# Designing an antibody against Spo0A

A single tyrosine stands out on our site, with loops from both antibody chains gathered around it. It belongs to our target, the bacterial sporulation initiation factor Spo0A. All the structures and binding effects here are computed predictions, and none has been measured.

Our target: MNQFKKILKKIAKKEGIRVEDVYREMQTAIDAGYYNPDPSIQAAWEKIPLACGKPKPEDVIAYCVKQIKI

Our starting antibody Fv: VH: EVQLQQSGAELVKPGASVKLSCKASGYTFTSYDMHWVKQRPGRGLEWIGRIDTDNGNTKYNLKFKSKATLTVDKPSSTAYMQLSSLTSEDSAVYYCARDNVRNPPALAYWGQGTTLTVSS VL: QAVVTQESALTTSPGETVTLTCRSSTGDVAGNYFVNWVQEKPRHLFTGLIGGTSIRLPGVPARFSGSLIGNKAALTITGAQTEDEAIYFCALATLTNYVFGGGTKLTVL

Folding the sequences together gives this model.
């Protein structure tokens, strides 16, 4: 979680916008994929562990970080 | 148990505004989008829009974009829909429905409905 | 913009298999929409049945199944029961819209 917040702050500083706007934009991009009815895109979402609810930026980043460390 | 408790019936005059509420319980409110649906007798169901309960982002059916405003209050786990410039065409039963976001999105859980009557 | 068309009414008997269909005016359903099926019972009692074309939602009896038949979505009730008498709506959904069909009134005699 602290690493996730550091990533957001780095992006926000680089792009010259607020951290909350970075988070919102990440969620918008996630939603464009999550709500896409294409079967191959939906199959990709099934691979990401979720606690509950729809995918959040935290879920996606945690998955990506795990894949790199393997 | 997932429960969506909607506010009581409303009787309003043309030209007024009304704010309907939907209080959620039994789940993490900010993890699921909330949808709103209109039902008129003999005219089926119309999707009004949805709101991301975490960040407040909305998507509207274009038909309702200037009619409805969706908001949330996270501390009370409550979603709201304001309907403006009311006419008799707005008389309907309005539902909130929670998105079921695991494999894939669907309207799984519905509120009991709020009847809105717009009458002069 | 899309018009979603369902049968207005169907009649079946207890124990029979009945299939409801759902068609889009704008093209094939497969790969273009999430398909939802929703049941309305008396006194505005709405329950989600099917998501994603074929996924039964929590608590939905196994007799309900969703599928695609040609360019349409389908809801099949295998071994209909008297409590299945209801209005059934399909919805075709994308990122920006949910379009409901007109609903099918199922009578179980």

That tyrosine is target Y35, and a second patch runs from target C52 to K56. Antibody residues carry the label VH or VL, and numbering is sequential along each chain. We build each mutant on the best design so far, the template.

Mutant 1. We begin with VH D33W+P105F. The aspartate hydrogen-bonds to target Y35 and forms a salt bridge with K54, while the proline rests against target Y34 and Y35. Relative to the template, this pair is predicted to bind far worse. No reliable pose emerges, so we cannot read the cause from contacts.

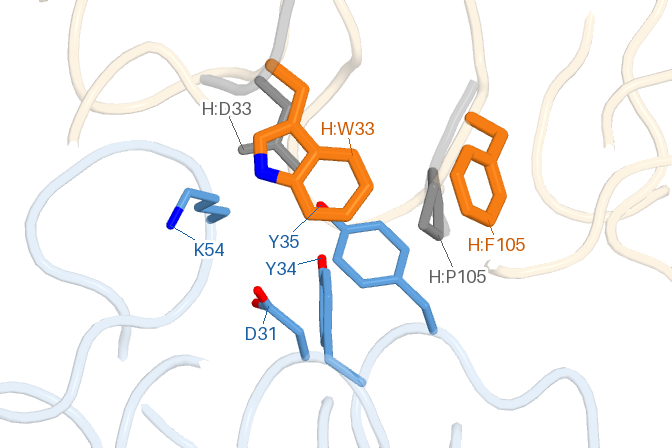
VH D33W+P105F near target D31, Y34, Y35 and K54, with old side chains gray, new ones orange and target residues blue. Dashes in these pictures mark polar contacts in a single prediction; some don't hold up in repeat predictions, and the text doesn't count them.

Mutant 2. Next comes VH N55D + VL F34Y+T94S. The asparagine's backbone hydrogen-bonds to target R24, the phenylalanine lies against target Y35, N36, P37 and Q42, and the threonine grazes Y35. Our model estimates that binding falls sharply. The complex is uncertain, but perhaps the phenylalanine's niche cannot accommodate a hydroxyl.

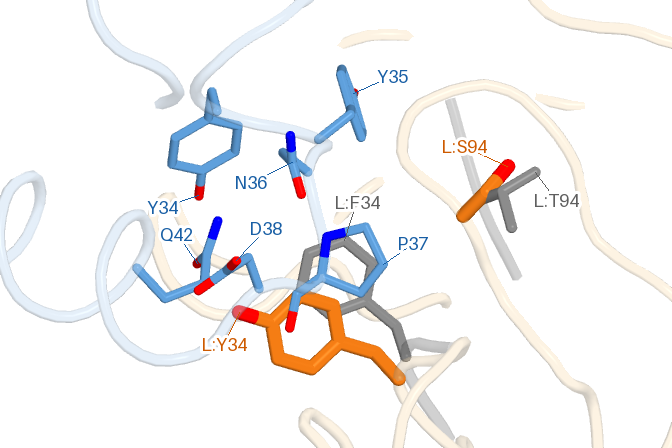
VL F34Y+T94S, overlaid on the template's pose, near target Y35, N36, P37 and Q42.

Mutant 3. Now take VH S31G+V101E. The serine touches target C52 and shares a backbone hydrogen bond with K54, and the valine sits against target G53. Carrying these edits, the antibody is predicted to bind better, and it becomes our template. Glycine keeps the backbone bond, while glutamate only brushes G53. The gain may come from loops resettling, since VH T28 now meets target C52 and VH N103 meets target Y34.

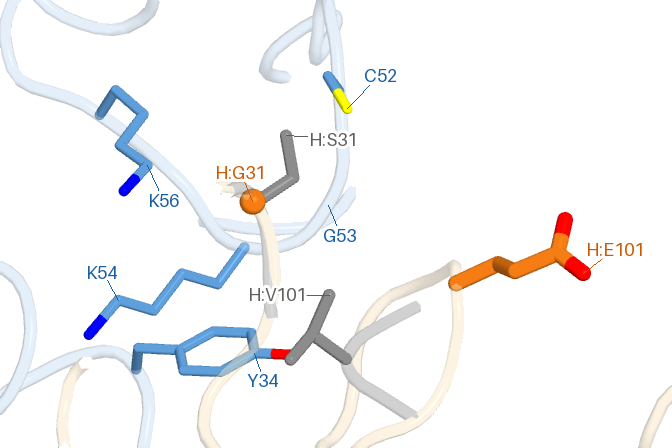
VH S31G+V101E with target Y34, C52, G53 and K54.

Mutant 4. Consider VH G31K+D52S + VL L95P. The glycine and aspartate hold target K54 by a backbone bond and a salt bridge. The leucine contacts target A32 and Y35 and bonds to the tyrosine's backbone. Against the template, this is expected to bind much worse. We get no trustworthy pose, though removing an acid and adding a lysine near K54 plausibly spoils the charge match.

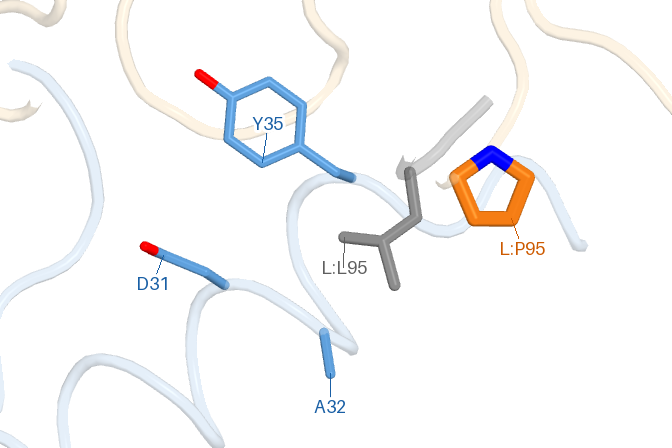
VL L95P, overlaid on the template's pose, beside target D31, A32 and Y35.

Mutant 5. In VH R50Q+N55Q + VL F34T, we replace an arginine and a phenylalanine that flank target Y35, plus the asparagine at target R24. The model estimates greatly diminished binding. It cannot place the antibody confidently, possibly because Y35 loses two large neighbours at once.

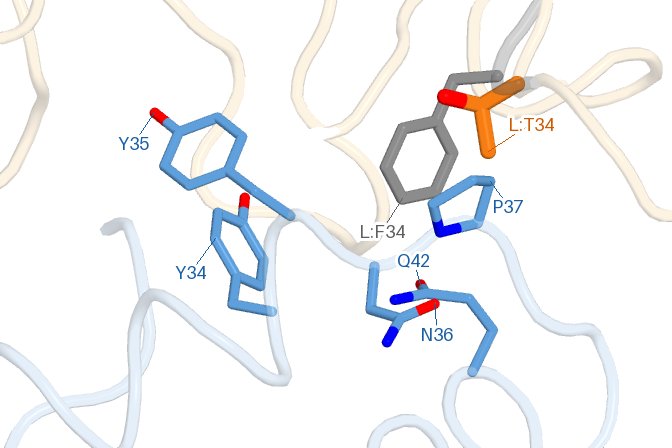
VL F34T on the template's pose, with target Y35, N36, P37 and Q42.

Mutant 6. VH R50S+N55L + VL A93P changes the same arginine at target Y35 and asparagine at R24, along with an alanine that skims target P37. With these edits, the antibody is expected to bind far worse. Its position is unresolved, and either lost packing or a proline-stiffened loop could be responsible.

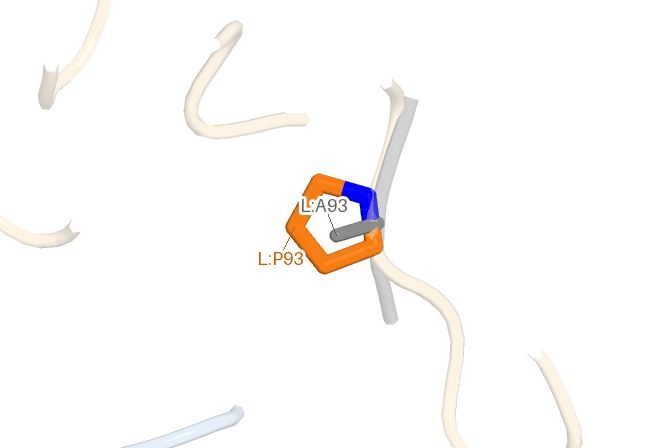
VL A93P on the template's pose, with no target residue near enough to draw.

Mutant 7. We turn to VH T28D+D52G + VL Y33I. The threonine touches target C52, the aspartate pairs with target K54, and the tyrosine lightly touches target P37. Compared with the template, predicted binding is much weaker. There is no dependable structure, but as in mutant 4, the missing salt bridge is a suspect.

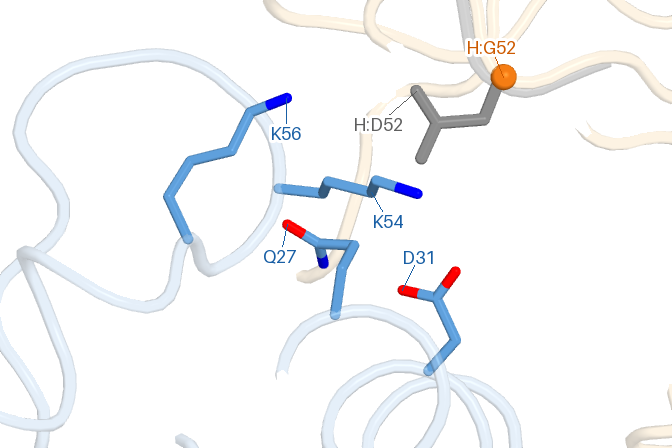
VH D52G on the template's pose, near target Q27, D31, K54 and K56.

Mutant 8. VH D99G + VL F34L alters two partners of target Y35, an aspartate that hydrogen-bonds to it and a ring that leans on it. Our model estimates a steep drop in binding. No clear pose results. Glycine has no side chain to offer that bond and leucine has no flat face, so both may contribute.

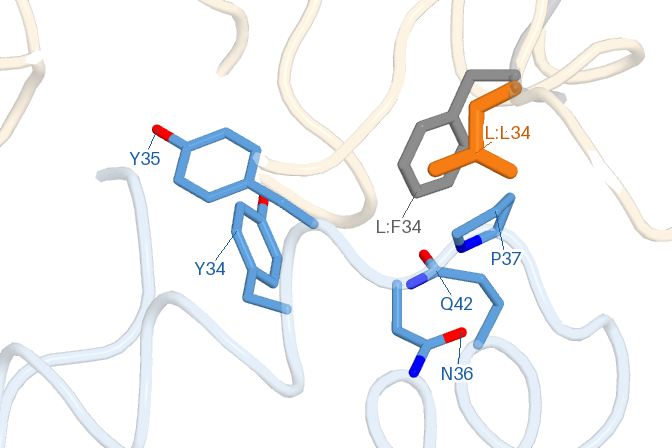
VL F34L among target Y34, Y35, N36, P37 and Q42.

Mutant 9. What about two glycines, in VH G31Q + VL G31L? The first bonds to the backbone of target K54, and the second grazes target P37, D38 and P39. Carrying both edits, the antibody is predicted to bind far worse. Glutamine keeps the bond and takes over the target C52 contact from VH T28, while leucine finds no lasting partner. These small shifts do not explain so large a loss.

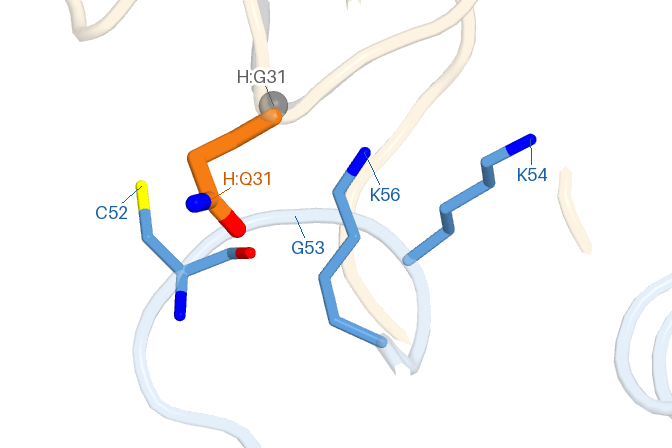
VH G31Q beside target C52, G53, K54 and K56.

Mutant 10. Here we have VH Y32Q+N55E + VL F34Y. The original residues meet target G53, R24 and the Y35 patch, respectively. Relative to the template, this is computed to bind far worse. We have no credible pose. It shares VL F34Y and an acid at VH 55 with mutant 2, so we cannot separate those suspects.

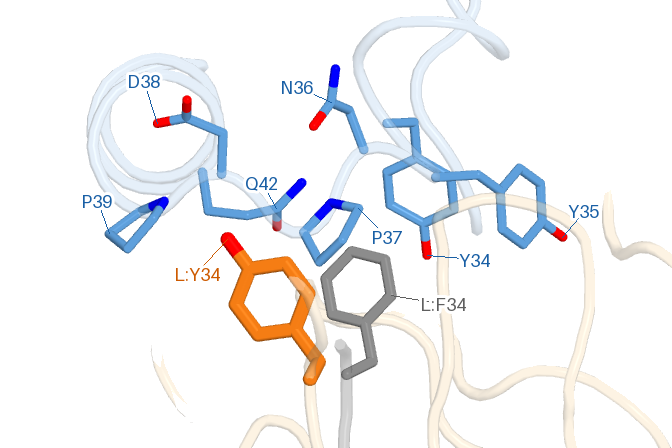
VL F34Y on the template's pose, near target Y34 through P39 and Q42.

Mutant 11. Now for VH D33W + VL Y33F. The aspartate links target Y35 and K54 but sits near the like-charged target D31, and the tyrosine brushes target P37. The model estimates essentially unchanged binding, so we keep the template. Tryptophan lies against target D31, Y35 and K54, and phenylalanine still brushes P37. New packing and less repulsion may offset the lost polar bonds, including those from VH T30 and D54 to target K56.

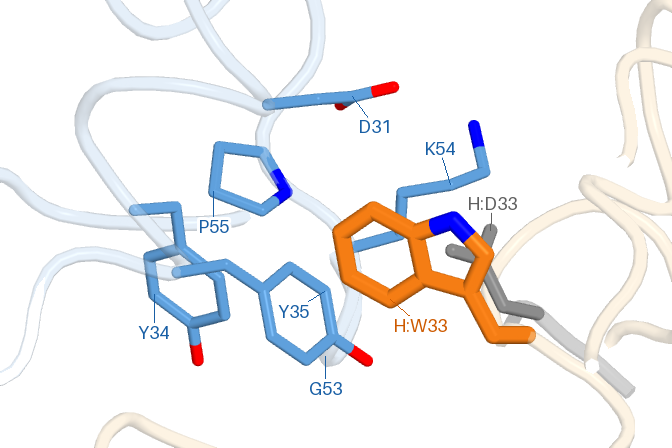
VH D33W with target D31, Y35 and K54.

Mutant 12. VH R102L + VL Y33I replaces residues in only glancing contact with target Y34 and P37, respectively. So edited, the antibody is expected to bind much worse. It has no convincing placement, and such light contacts leave the loss unexplained.

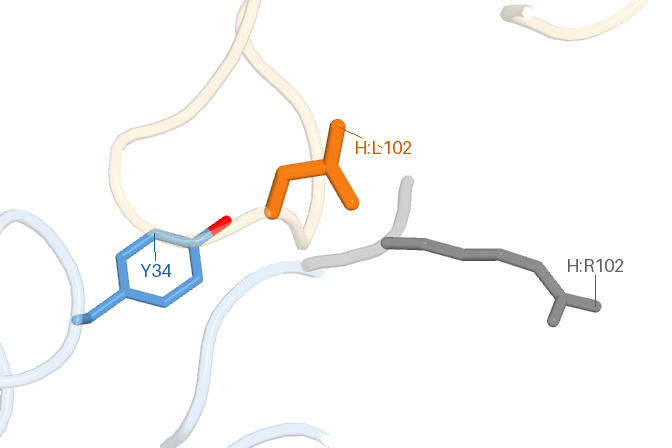
VH R102L on the template's pose, beside target Y34.

Mutant 13. In VH D33Y+D99L, both original aspartates hydrogen-bond to target Y35, and the first also pairs with K54. Next to the template, this is predicted to bind far worse. Both new side chains touch target Y35, the new tyrosine also contacts target K54 and bonds to D31, and VH N103 bonds to target Q42. I infer that these gains cannot repay the loss of both bonds to Y35 and a salt bridge.

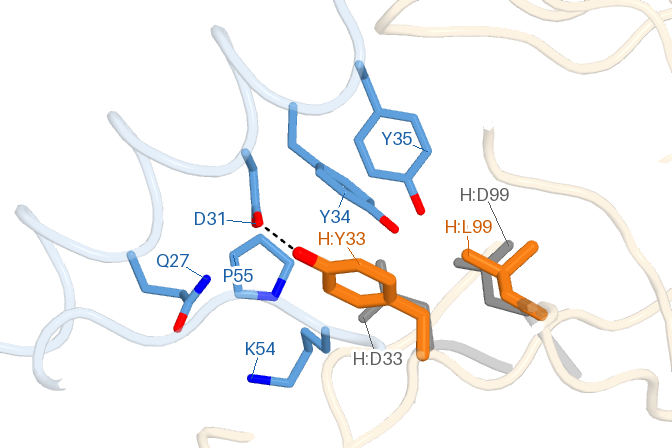
VH D33Y+D99L near target D31, Y35 and K54.

Mutant 14. Take VH D33I+P104I + VL L95F. The aspartate holds target Y35 and K54, the proline skims target Y34 and Q42, and the leucine fits against target A32 and Y35. Our model estimates a large loss of binding. Without a reliable pose, crowding near A32 and lost polar bonds remain guesses.

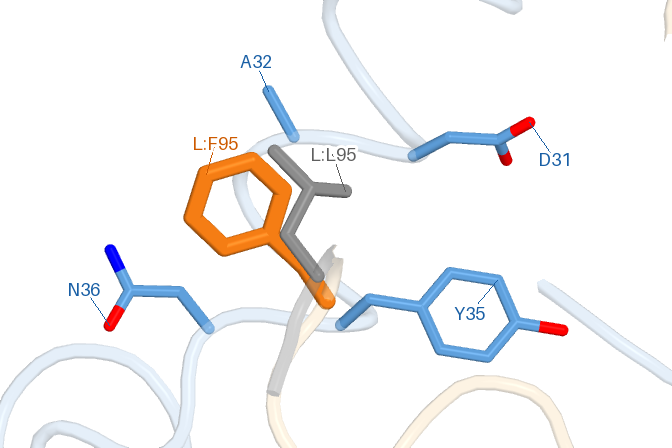
VL L95F on the template's pose, near target D31, A32, Y35 and N36.

Mutant 15. VH R50M+P105W replaces the arginine against target Y35 and the proline against target Y34 and Y35. Carrying this pair, the antibody is predicted to bind far worse. It docks differently, with tryptophan on target F4, K5, L8 and V19 and methionine just reaching K5. That suggests the edited loops no longer fit around Y35.

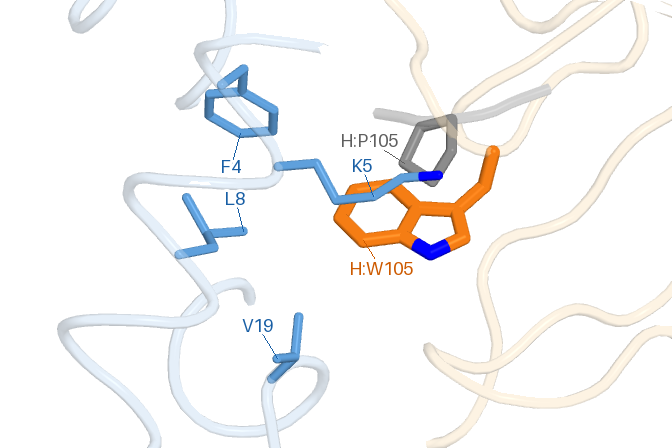
VH P105W with target F4, K5, L8 and V19, the template overlaid on the mutant's pose.

Mutant 16. Consider VH D99E+E101V+P105Y. The aspartate hydrogen-bonds to target Y35, the glutamate grazes target G53, and the proline contacts target Y34 and Y35. Relative to the template, this is predicted to bind better, and we adopt it. VH E99 keeps the bond and, like VH Y105, presses against target Y35, while the restored valine rests on target G53. VH P104 now settles against target Y34, and VH R102 bonds to the backbone of target W45. A snugger enclosure of Y35 may explain the gain, though no edit is isolated.

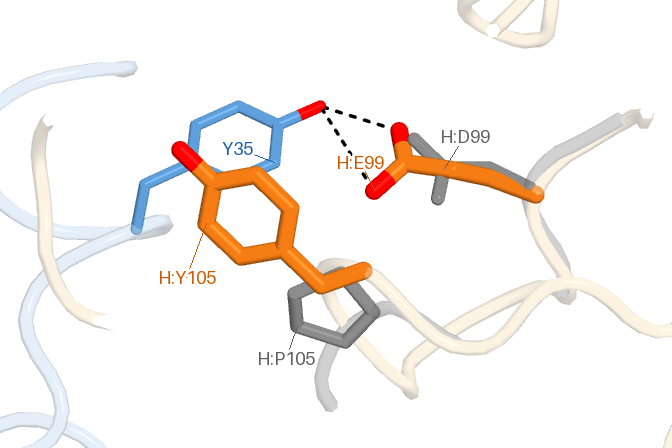
VH P105Y+D99E around target Y35, the template overlaid on the mutant's pose.

Mutant 16 is our best design, differing from the start by VH S31G+D99E+P105Y. It is predicted to bind far better than the start, with moderate confidence in its interface.

Its sequence: VH: EVQLQQSGAELVKPGASVKLSCKASGYTFTGYDMHWVKQRPGRGLEWIGRIDTDNGNTKYNLKFKSKATLTVDKPSSTAYMQLSSLTSEDSAVYYCARENVRNPYALAYWGQGTTLTVSS VL: QAVVTQESALTTSPGETVTLTCRSSTGDVAGNYFVNWVQEKPRHLFTGLIGGTSIRLPGVPARFSGSLIGNKAALTITGAQTEDEAIYFCALATLTNYVFGGGTKLTVL

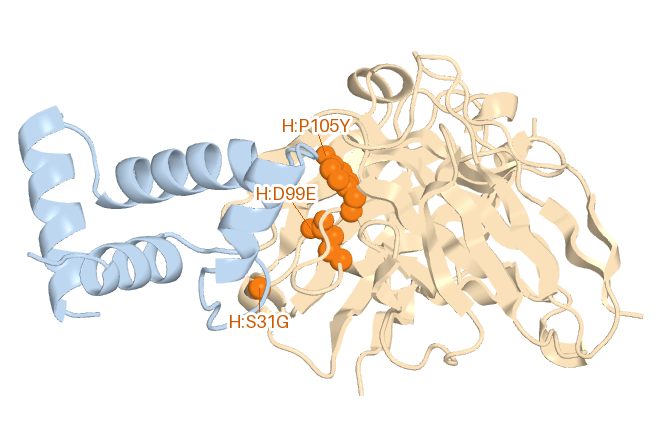
The whole final complex, with the target pale blue, the antibody pale orange and side chains that differ from the start as orange spheres.

So what does this target want? Above all, the predictions favor surrounding target Y35 with both packing and hydrogen bonds. That means an acid at VH 99, with VH R50, VH Y105, VL F34 and VL L95 as the walls. For the second patch, they favor a small residue at VH 31 whose backbone meets target K54, acids at VH 33 and 52 for that lysine, and VH D54 for target K56. Tryptophan can stand in at VH 33 in one combination. At the edges, VH N55 and N57 hold target R24, and VH R102 reaches the target's backbone.

The predictions disfavor combinations that remove the acid at VH 52 or 99, enlarge VH 31, or replace VL F34, VH R50 or VH N55. Because the edits always come in groups, each of these single-position lessons remains an inference.